# Nanobody mutations against a DUF433 domain-containing protein

The target is a bacterial DUF433 domain-containing protein: MERTKVKQRHPLIVKRRDICGGRPTIAGTRIKVSQIVLEYEHLGWTPDEIVRAHPHLTLSQIHAALAYYYDHPEEINEEMRESEELVESLKGEYAKRPTAEAV

The starting nanobody, numbered sequentially like the target: EVQLVESGGGLVQAGGSLRLSCAASGFTVSIAATTWYRQAPGKEREWVAAIQVGGTTDYADSVKGRFTISRDNSKNTVYLQMNSLKPEDTAVYYCNVLIAGRGGGALEYWGQGTQVTVSS

Predicted structure:
Amino acid sequence: MERTKVKQRHPLIVKRRDICGGRPTIAGTRIKVSQIVLEYEHLGWTPDEIVRAHPHLTLSQIHAALAYYYDHPEEINEEMRESEELVESLKGEYAKRPTAEAV
Amino acid sequence: EVQLVESGGGLVQAGGSLRLSCAASGFTVSIAATTWYRQAPGKEREWVAAIQVGGTTDYADSVKGRFTISRDNSKNTVYLQMNSLKPEDTAVYYCNVLIAGRGGGALEYWGQGTQVTVSS
């Protein structure tokens, strides 16, 4: 299908009312941009590591989610505040882990 | 020490059900992304179901509606409930976890695998 309109800046990111309450998600999936941001910013995973946790996603999709985040940081950061209990739980568990890779 | 112990495999008739368990020690399953993979003889390993940090689940198309992945934090265990089993579900099933290291990065661990055999 040929395109006849101005190209969207974030064609792989969609907001649909019936998916995750209209929050930004990767098109064709139920994966929120904020989920990818949690993994990248709070878990410290690289895009390669993130894609290993999401076997149905591609690196292109992961980078698209991050690109959306950097264009809309206030929107995504506010969404992350709604998950504050999860973030605090993760901080507690990180303090208990060994410093280097155990394996 | 991080360990993953899979159990619950076995022989079952087509149309039957099994529940696989991936019991974890050395970390809390709530902070892990857990993925079930399977590998049939002569085939490449394929992903089956995943549960992410935060609880979001996803499934391969071949198992949607039949398999359910879940996590019980009180037992530190991830489950794969397999209903309406078909002979093509026959495989060794592996649990894989990805957790965050203290200084960042991801640590990956695999279980030993559990055999599921579905007879026609």
């Amino acid at each position: 299908m040929e395109r006849t309109k101005v190209k969207q800046r974030h064609p792989l990111i969609v907001k649909r009312r019936d998916i995750c309450g209209g929050r930004p998600t990767i098109a064709g999936t139920r994966i929120k941009v904020s989920q990818i941001v949690l993994e990248y910013e709070h878990l410290g995973w690289t895009p390669d590591e993130i894609v290993r946790a999401h076997p149905h996603l591609t690196l292109s999709q992961i980078h698209a989610a991050l690109a959306y985040y950097y264009d809309h940081p206030e929107e995504i950061n506010e969404e992350m505040r709604e998950s504050e209990e999860l973030v605090e739980s993760l901080k507690g568990e990180y303090a208990k882990r060994p410093t280097a890779e155990a394996v | 020490e991080v360990q993953l112990v899979e159990s619950g495999g076995g022989l079952v008739q087509a149309g039957g059900s099994l529940r696989l368990s991936c019991a974890a020690s050395g970390f809390t399953v709530s902070i892990a992304a857990t993925t079930w993979y399977r590998q049939a003889p002569g085939k490449e390993r394929e992903w089956v179901a995943a549960i992410q940090v935060g609880g979001t689940t996803d499934y391969a198309d071949s198992v949607k509606g039949r398999f359910t992945i879940s996590r019980d934090n009180s037992k530190n265990t991830v489950y794969l409930q397999m209903n309406s089993l078909k002979p093509e579900d026959t495989a060794v099933y592996y649990c894989n976890v990805l957790i965050a290291g203290r200084g960042g990065g991801a640590l990956e661990y695999w279980g030993q695998g559990t055999q599921v055999t579905v007879s026609s």

All structures and outcomes here are computed rather than measured, and real binding may differ.

## R102Y

Is the binder predicted to attach better after R102Y? No, it attaches far less well in the model. In CDR3, R102 rests against the target's R97, P98 and T99. With tyrosine there, no reliable pose emerges to explain the loss, and the starting design remains the incumbent.

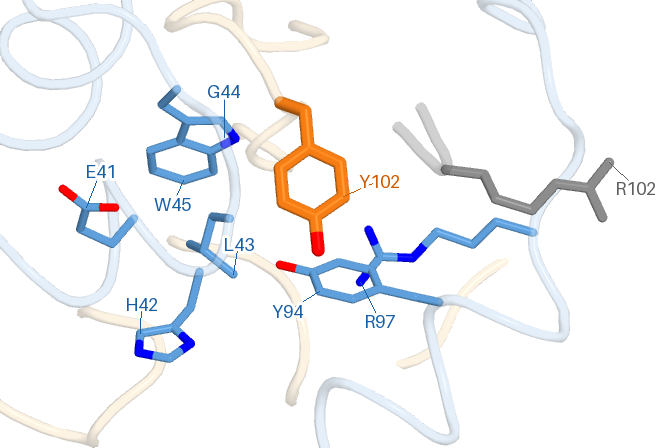
R102Y laid onto the earlier pose, with the old side chain gray, the new one orange and target residues, including W45, Y94 and R97, blue. In every panel, a dashed line is a polar contact in that particular model; a bond that most other predictions lack is treated as absent in the text.

## A100P

Does A100P make the modelled association less stable? No, stability is about the same. Like alanine, proline at this CDR3 position contacts the target's L43, W45 and Y94 and keeps a backbone hydrogen bond to R97. The ring adds no new partner, and alanine stays.

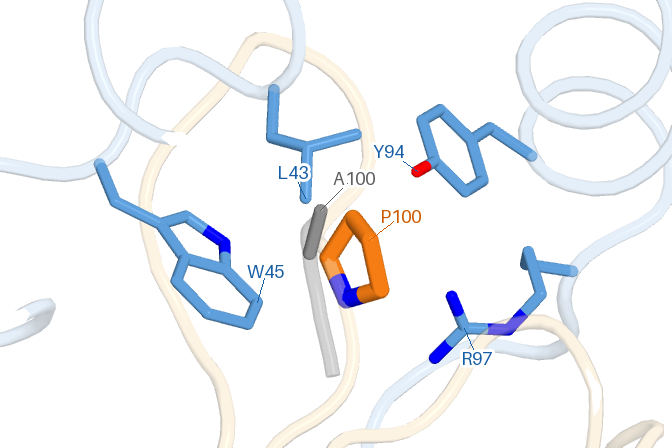
A100P beside target residues L43, W45, Y94 and R97.

## G104M+Y109F

Does the G104M+Y109F variant gain or lose predicted affinity? It loses affinity. In CDR3, G104 grazes the target's L43 and G44, methionine grazes only G44, and neither residue at 109 makes lasting contact. The binder's G105 loses its backbone hydrogen bond to target W45. Neither mutation can be blamed individually, and both are dropped.

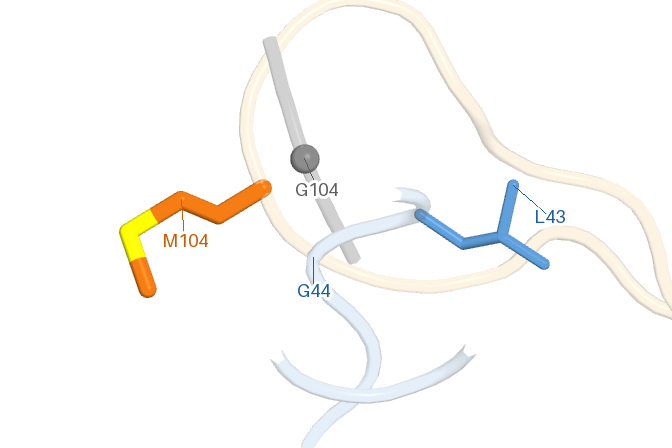
G104M beside target residues L43 and G44.

## R102L

Does R102L reduce the binder's predicted affinity? Yes, it seems to decrease sharply. Leucine replaces the long, charged side chain lying along target residues 97 to 99, and the model finds no dependable pose. This version of the loop may rely on arginine's reach or polarity, so R102 stays.

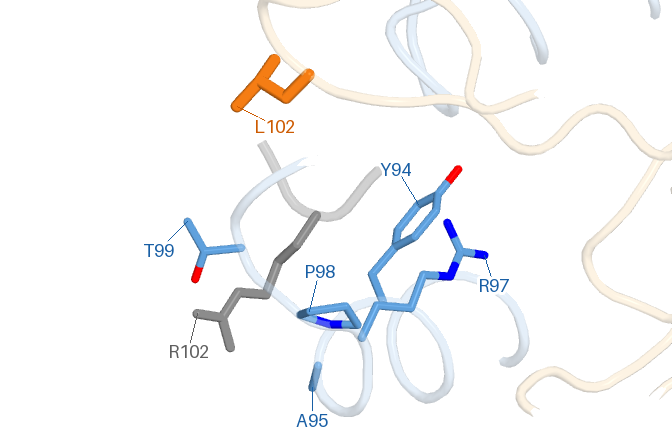
R102L laid onto the earlier pose, near target residues R97, P98 and T99.

## A100G

True or false: compared with the incumbent, A100G changes predicted binding very little. False; it improves. Glycine gives up alanine's contacts with the target's L43, W45 and Y94, and its backbone hydrogen bond moves from R97 to Y94. Elsewhere, the binder's A33 and V53 reach target W45, and its T56 hydrogen-bonds to target Q35. A more flexible CDR3 may let the binder settle better. This variant becomes the incumbent.

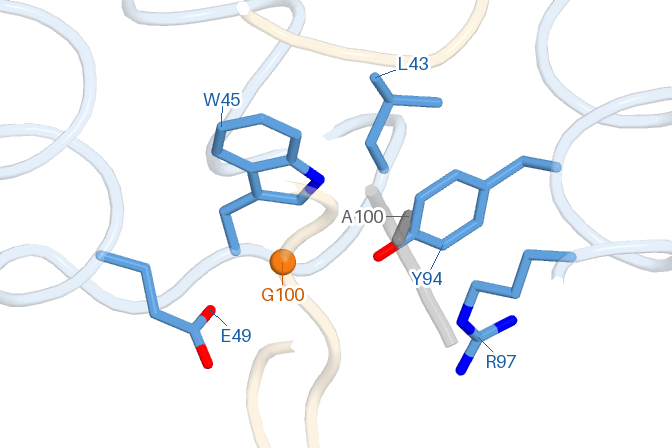
A100G among target residues L43, W45, Y94 and R97.

## L98I+R102Y

What happens to predicted affinity when L98I+R102Y is introduced? It rises. In CDR3, isoleucine keeps leucine's contacts with the target's R52 and A53 and adds W45. R102, which by now bonds to the backbone of target G44, gives way to a tyrosine that lies against R97, hydrogen-bonds to the backbone of P98 and bonds through its own backbone to E49. The binder's G103 and G104 also gain backbone bonds to target E49.

Tyrosine's earlier setback came without G100 or I98, so its effect probably depends on the surrounding loop. Neither mutation earns the credit alone, and both carry forward.

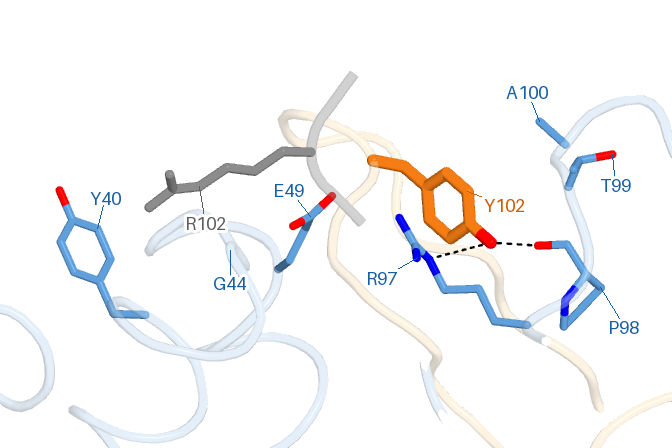
R102Y with target residues G44, E49, R97 and P98.

## D58E

Is the binder expected to attach better after D58E? Yes, the model has it attaching better. In CDR2, aspartate touches and hydrogen-bonds to the target's H56. Glutamate, one carbon longer, still touches H56, reaches target I31 and bonds to H54 instead, while the binder's Q52 loses its own bond to H54. The extra reach appears to suit this histidine-bearing loop, and E58 joins the incumbent.

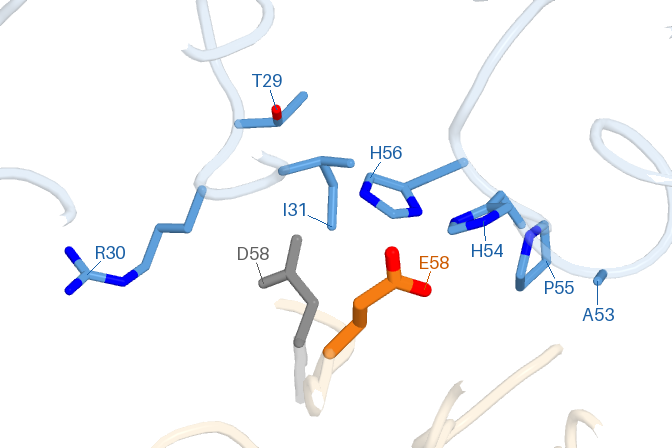
D58E beside target residues I31, H54 and H56.

## G100A

Does G100A make the modelled association less stable? Yes, far less stable. The restored methyl group touches the target's Y94, and the backbone bond switches from Y94 back to R97. In CDR1, the binder's F27 loses target P98 and its I31 loses target Y94. Even a small side chain seems to disturb the fit, so glycine stays.

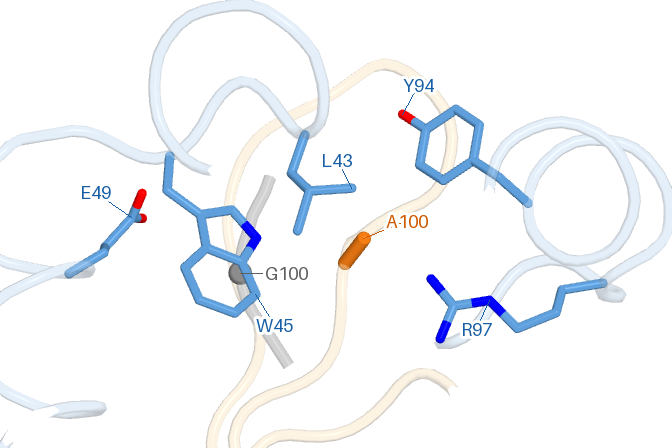
G100A among target residues L43, W45, Y94 and R97.

## G100P+Y102R

Does the G100P+Y102R variant gain or lose predicted affinity? It loses a great deal. Proline contacts the target's L43, W45 and Y94 and bonds to R97 in place of Y94. Arginine trades tyrosine's links to target E49, R97 and P98 for a backbone bond to Y94. Proline was tolerated in the starting loop, but here its effect cannot be separated from arginine's. Both are discarded.

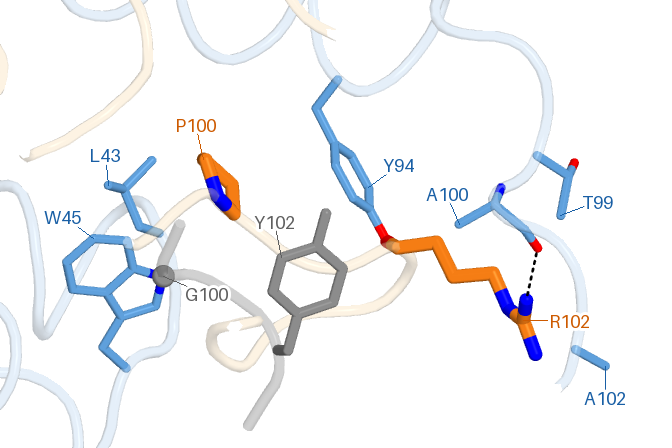
G100P+Y102R near target residues L43, W45 and Y94, with the old binder laid onto the new pose.

## G100P+Y102S

Does G100P+Y102S reduce predicted affinity? Yes, it seems to drop steeply. Proline touches the target's L43 and W45 but lacks glycine's bond to Y94, and little serine only brushes Y94, losing all of tyrosine's partners. A stiffer loop, the missing aromatic ring or both could be responsible. The incumbent stands.

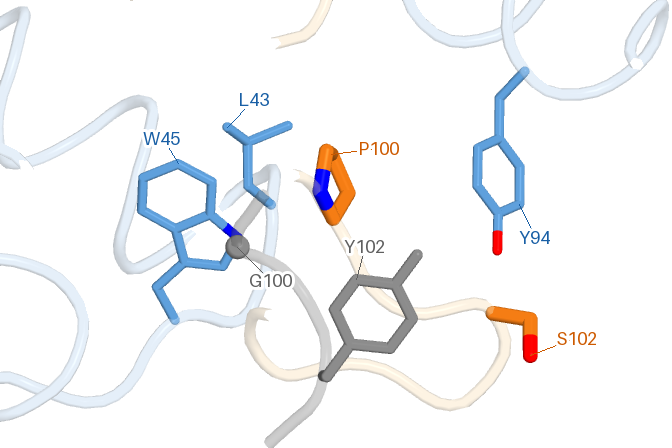
G100P+Y102S near target residues L43, W45 and Y94, with the old binder laid onto the new pose.

## G100S

True or false: compared with the incumbent, G100S changes predicted binding very little. False; it deteriorates greatly. Serine hydrogen-bonds to the target's W45 and the backbone of L43, replacing glycine's bond to Y94. The binder shifts, and its F27, I31 and A33 lose target P98, R97 and A53, respectively. The new bonds apparently cannot repay that disruption, and glycine is retained.

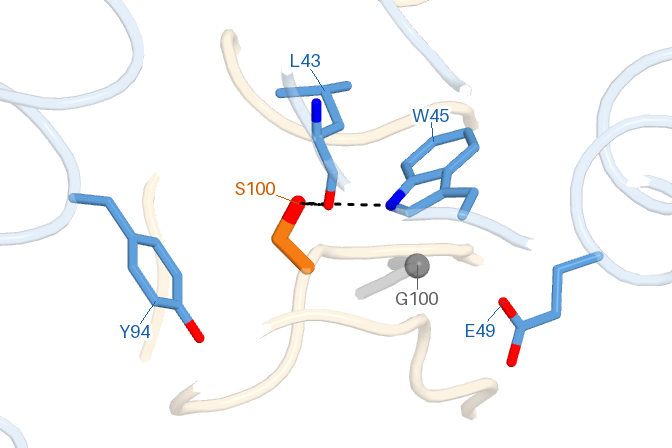
G100S among target residues L43, W45, E49 and Y94.

## G54D

What happens to predicted affinity when G54D is introduced? It falls steeply. In CDR2, G54 sits just within reach of the target's L38, L86 and L90. Aspartate contacts target Q35 instead, and the neighboring binder residue V53 loses its backbone bond to Q35. A charged side chain probably fits poorly beside these leucines, and the mutation is dropped.

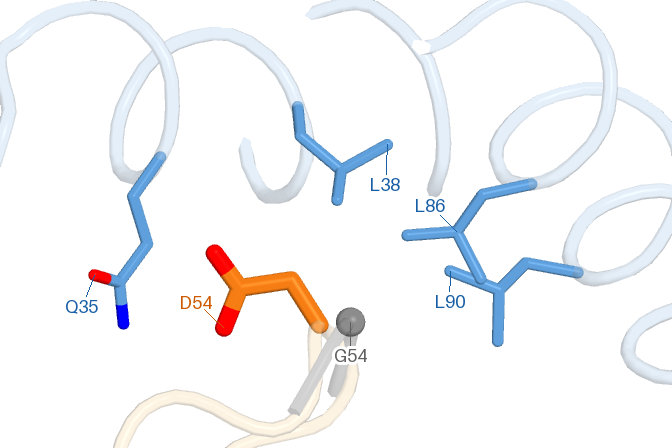
G54D beside target residues Q35, L38, L86 and L90.

## G54R

Is the binder predicted to attach better after G54R? No, it attaches far less well in the model. With arginine replacing glycine beside the same target leucines, no trustworthy pose appears. Since both charges fare badly, the trouble may be bulk, charge of either sign or the loss of glycine's backbone freedom. G54 stays.

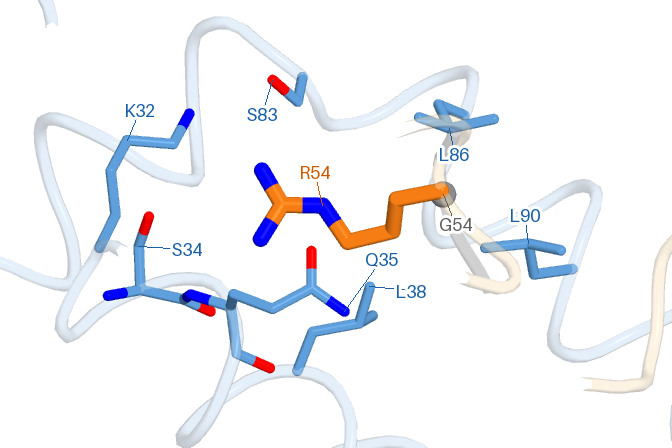
G54R laid onto the earlier pose, near target residues Q35, L38, L86 and L90.

## G101T

Does G101T make the modelled association less stable? Yes, much less stable. Threonine keeps this CDR3 glycine's backbone bond to the target's E49 and adds a second bond to it. However, the binder's Y102 loses target R97, and its E58 loses the bond to target H54. The branched side chain may strain the loop, though the contacts do not clearly explain so large a loss. The incumbent is unchanged.

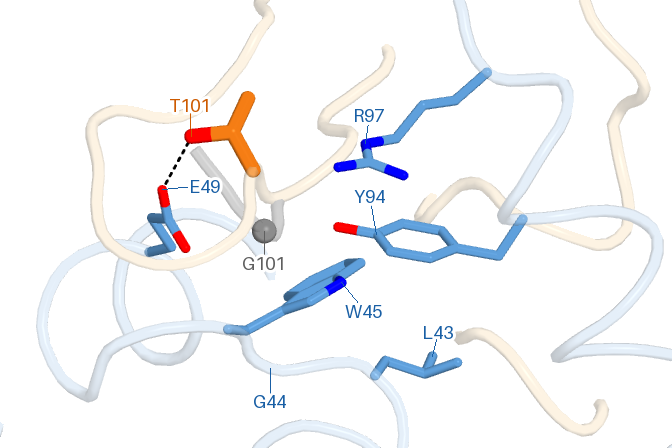
G101T with target residues W45, E49, Y94 and R97.

## I31R

Does the I31R variant gain or lose predicted affinity? It loses heavily. The binder's I31, in CDR1, nestles against the target's E93, Y94 and R97, whereas arginine yields no credible pose. A long, positive side chain may crowd this spot or repel R97, so isoleucine remains.

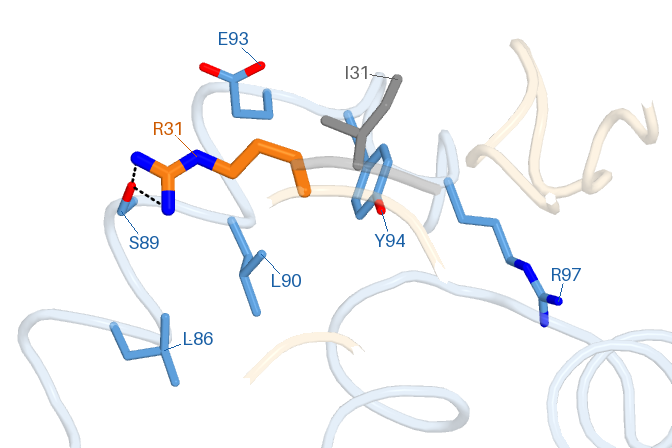
I31R beside target residues L90, E93, Y94 and R97.

## S30N

Does S30N reduce predicted affinity? No, it seems steady. In CDR1, serine only skims the target's L90 and E93, while asparagine rests on L90 and hydrogen-bonds to E93. That bond may merely replace bonds to water, and the mutation is not kept.

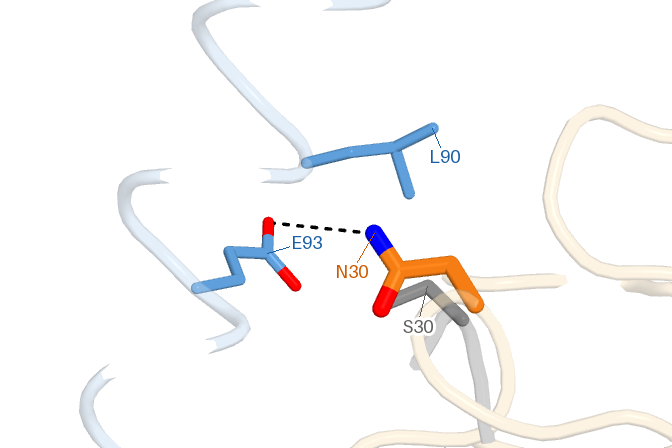
S30N beside target residues L90 and E93.

## The resulting design

The best design carries D58E+L98I+A100G+R102Y and is predicted to bind far better than the starting nanobody: EVQLVESGGGLVQAGGSLRLSCAASGFTVSIAATTWYRQAPGKEREWVAAIQVGGTTEYADSVKGRFTISRDNSKNTVYLQMNSLKPEDTAVYYCNVIIGGYGGGALEYWGQGTQVTVSS

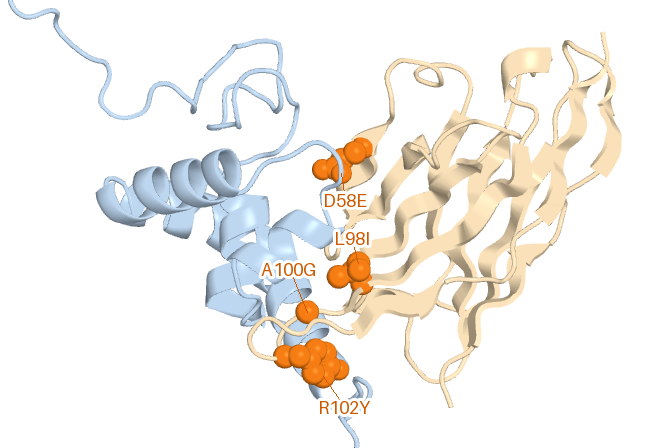
The final complex, with the target pale blue, the binder pale orange and side chains that differ from the start as orange spheres.

## What this target wants from a binder

The predictions favor a glycine-rich CDR3 whose backbone does much of the hydrogen bonding: G100 to the target's Y94, and G101, Y102, G104 and A106 to the target's E49. They favor isoleucine at 98, against target W45, R52 and A53, together with tyrosine at 102, against target R97 and P98, although that pair improves the design only as tested, jointly and with G100 present.

Outside CDR3, the predictions favor a glutamate at 58 that reaches target H54, nonpolar isoleucine at 31 against target Y94, and glycine at 54 beside the target's leucines. The modelled interface also uses the binder's W47 against target P55 and H56, its V53 and T56 bonded to target Q35, and its E108 in a salt bridge with target R52, though none of these is varied.

The predictions argue against side chains at 100 or 101 in the final loop, charged residues at 54 and arginine at 31. Extra hydrogen bonds alone are a poor guide, since those from S100, T101 and N30 bring no predicted gain.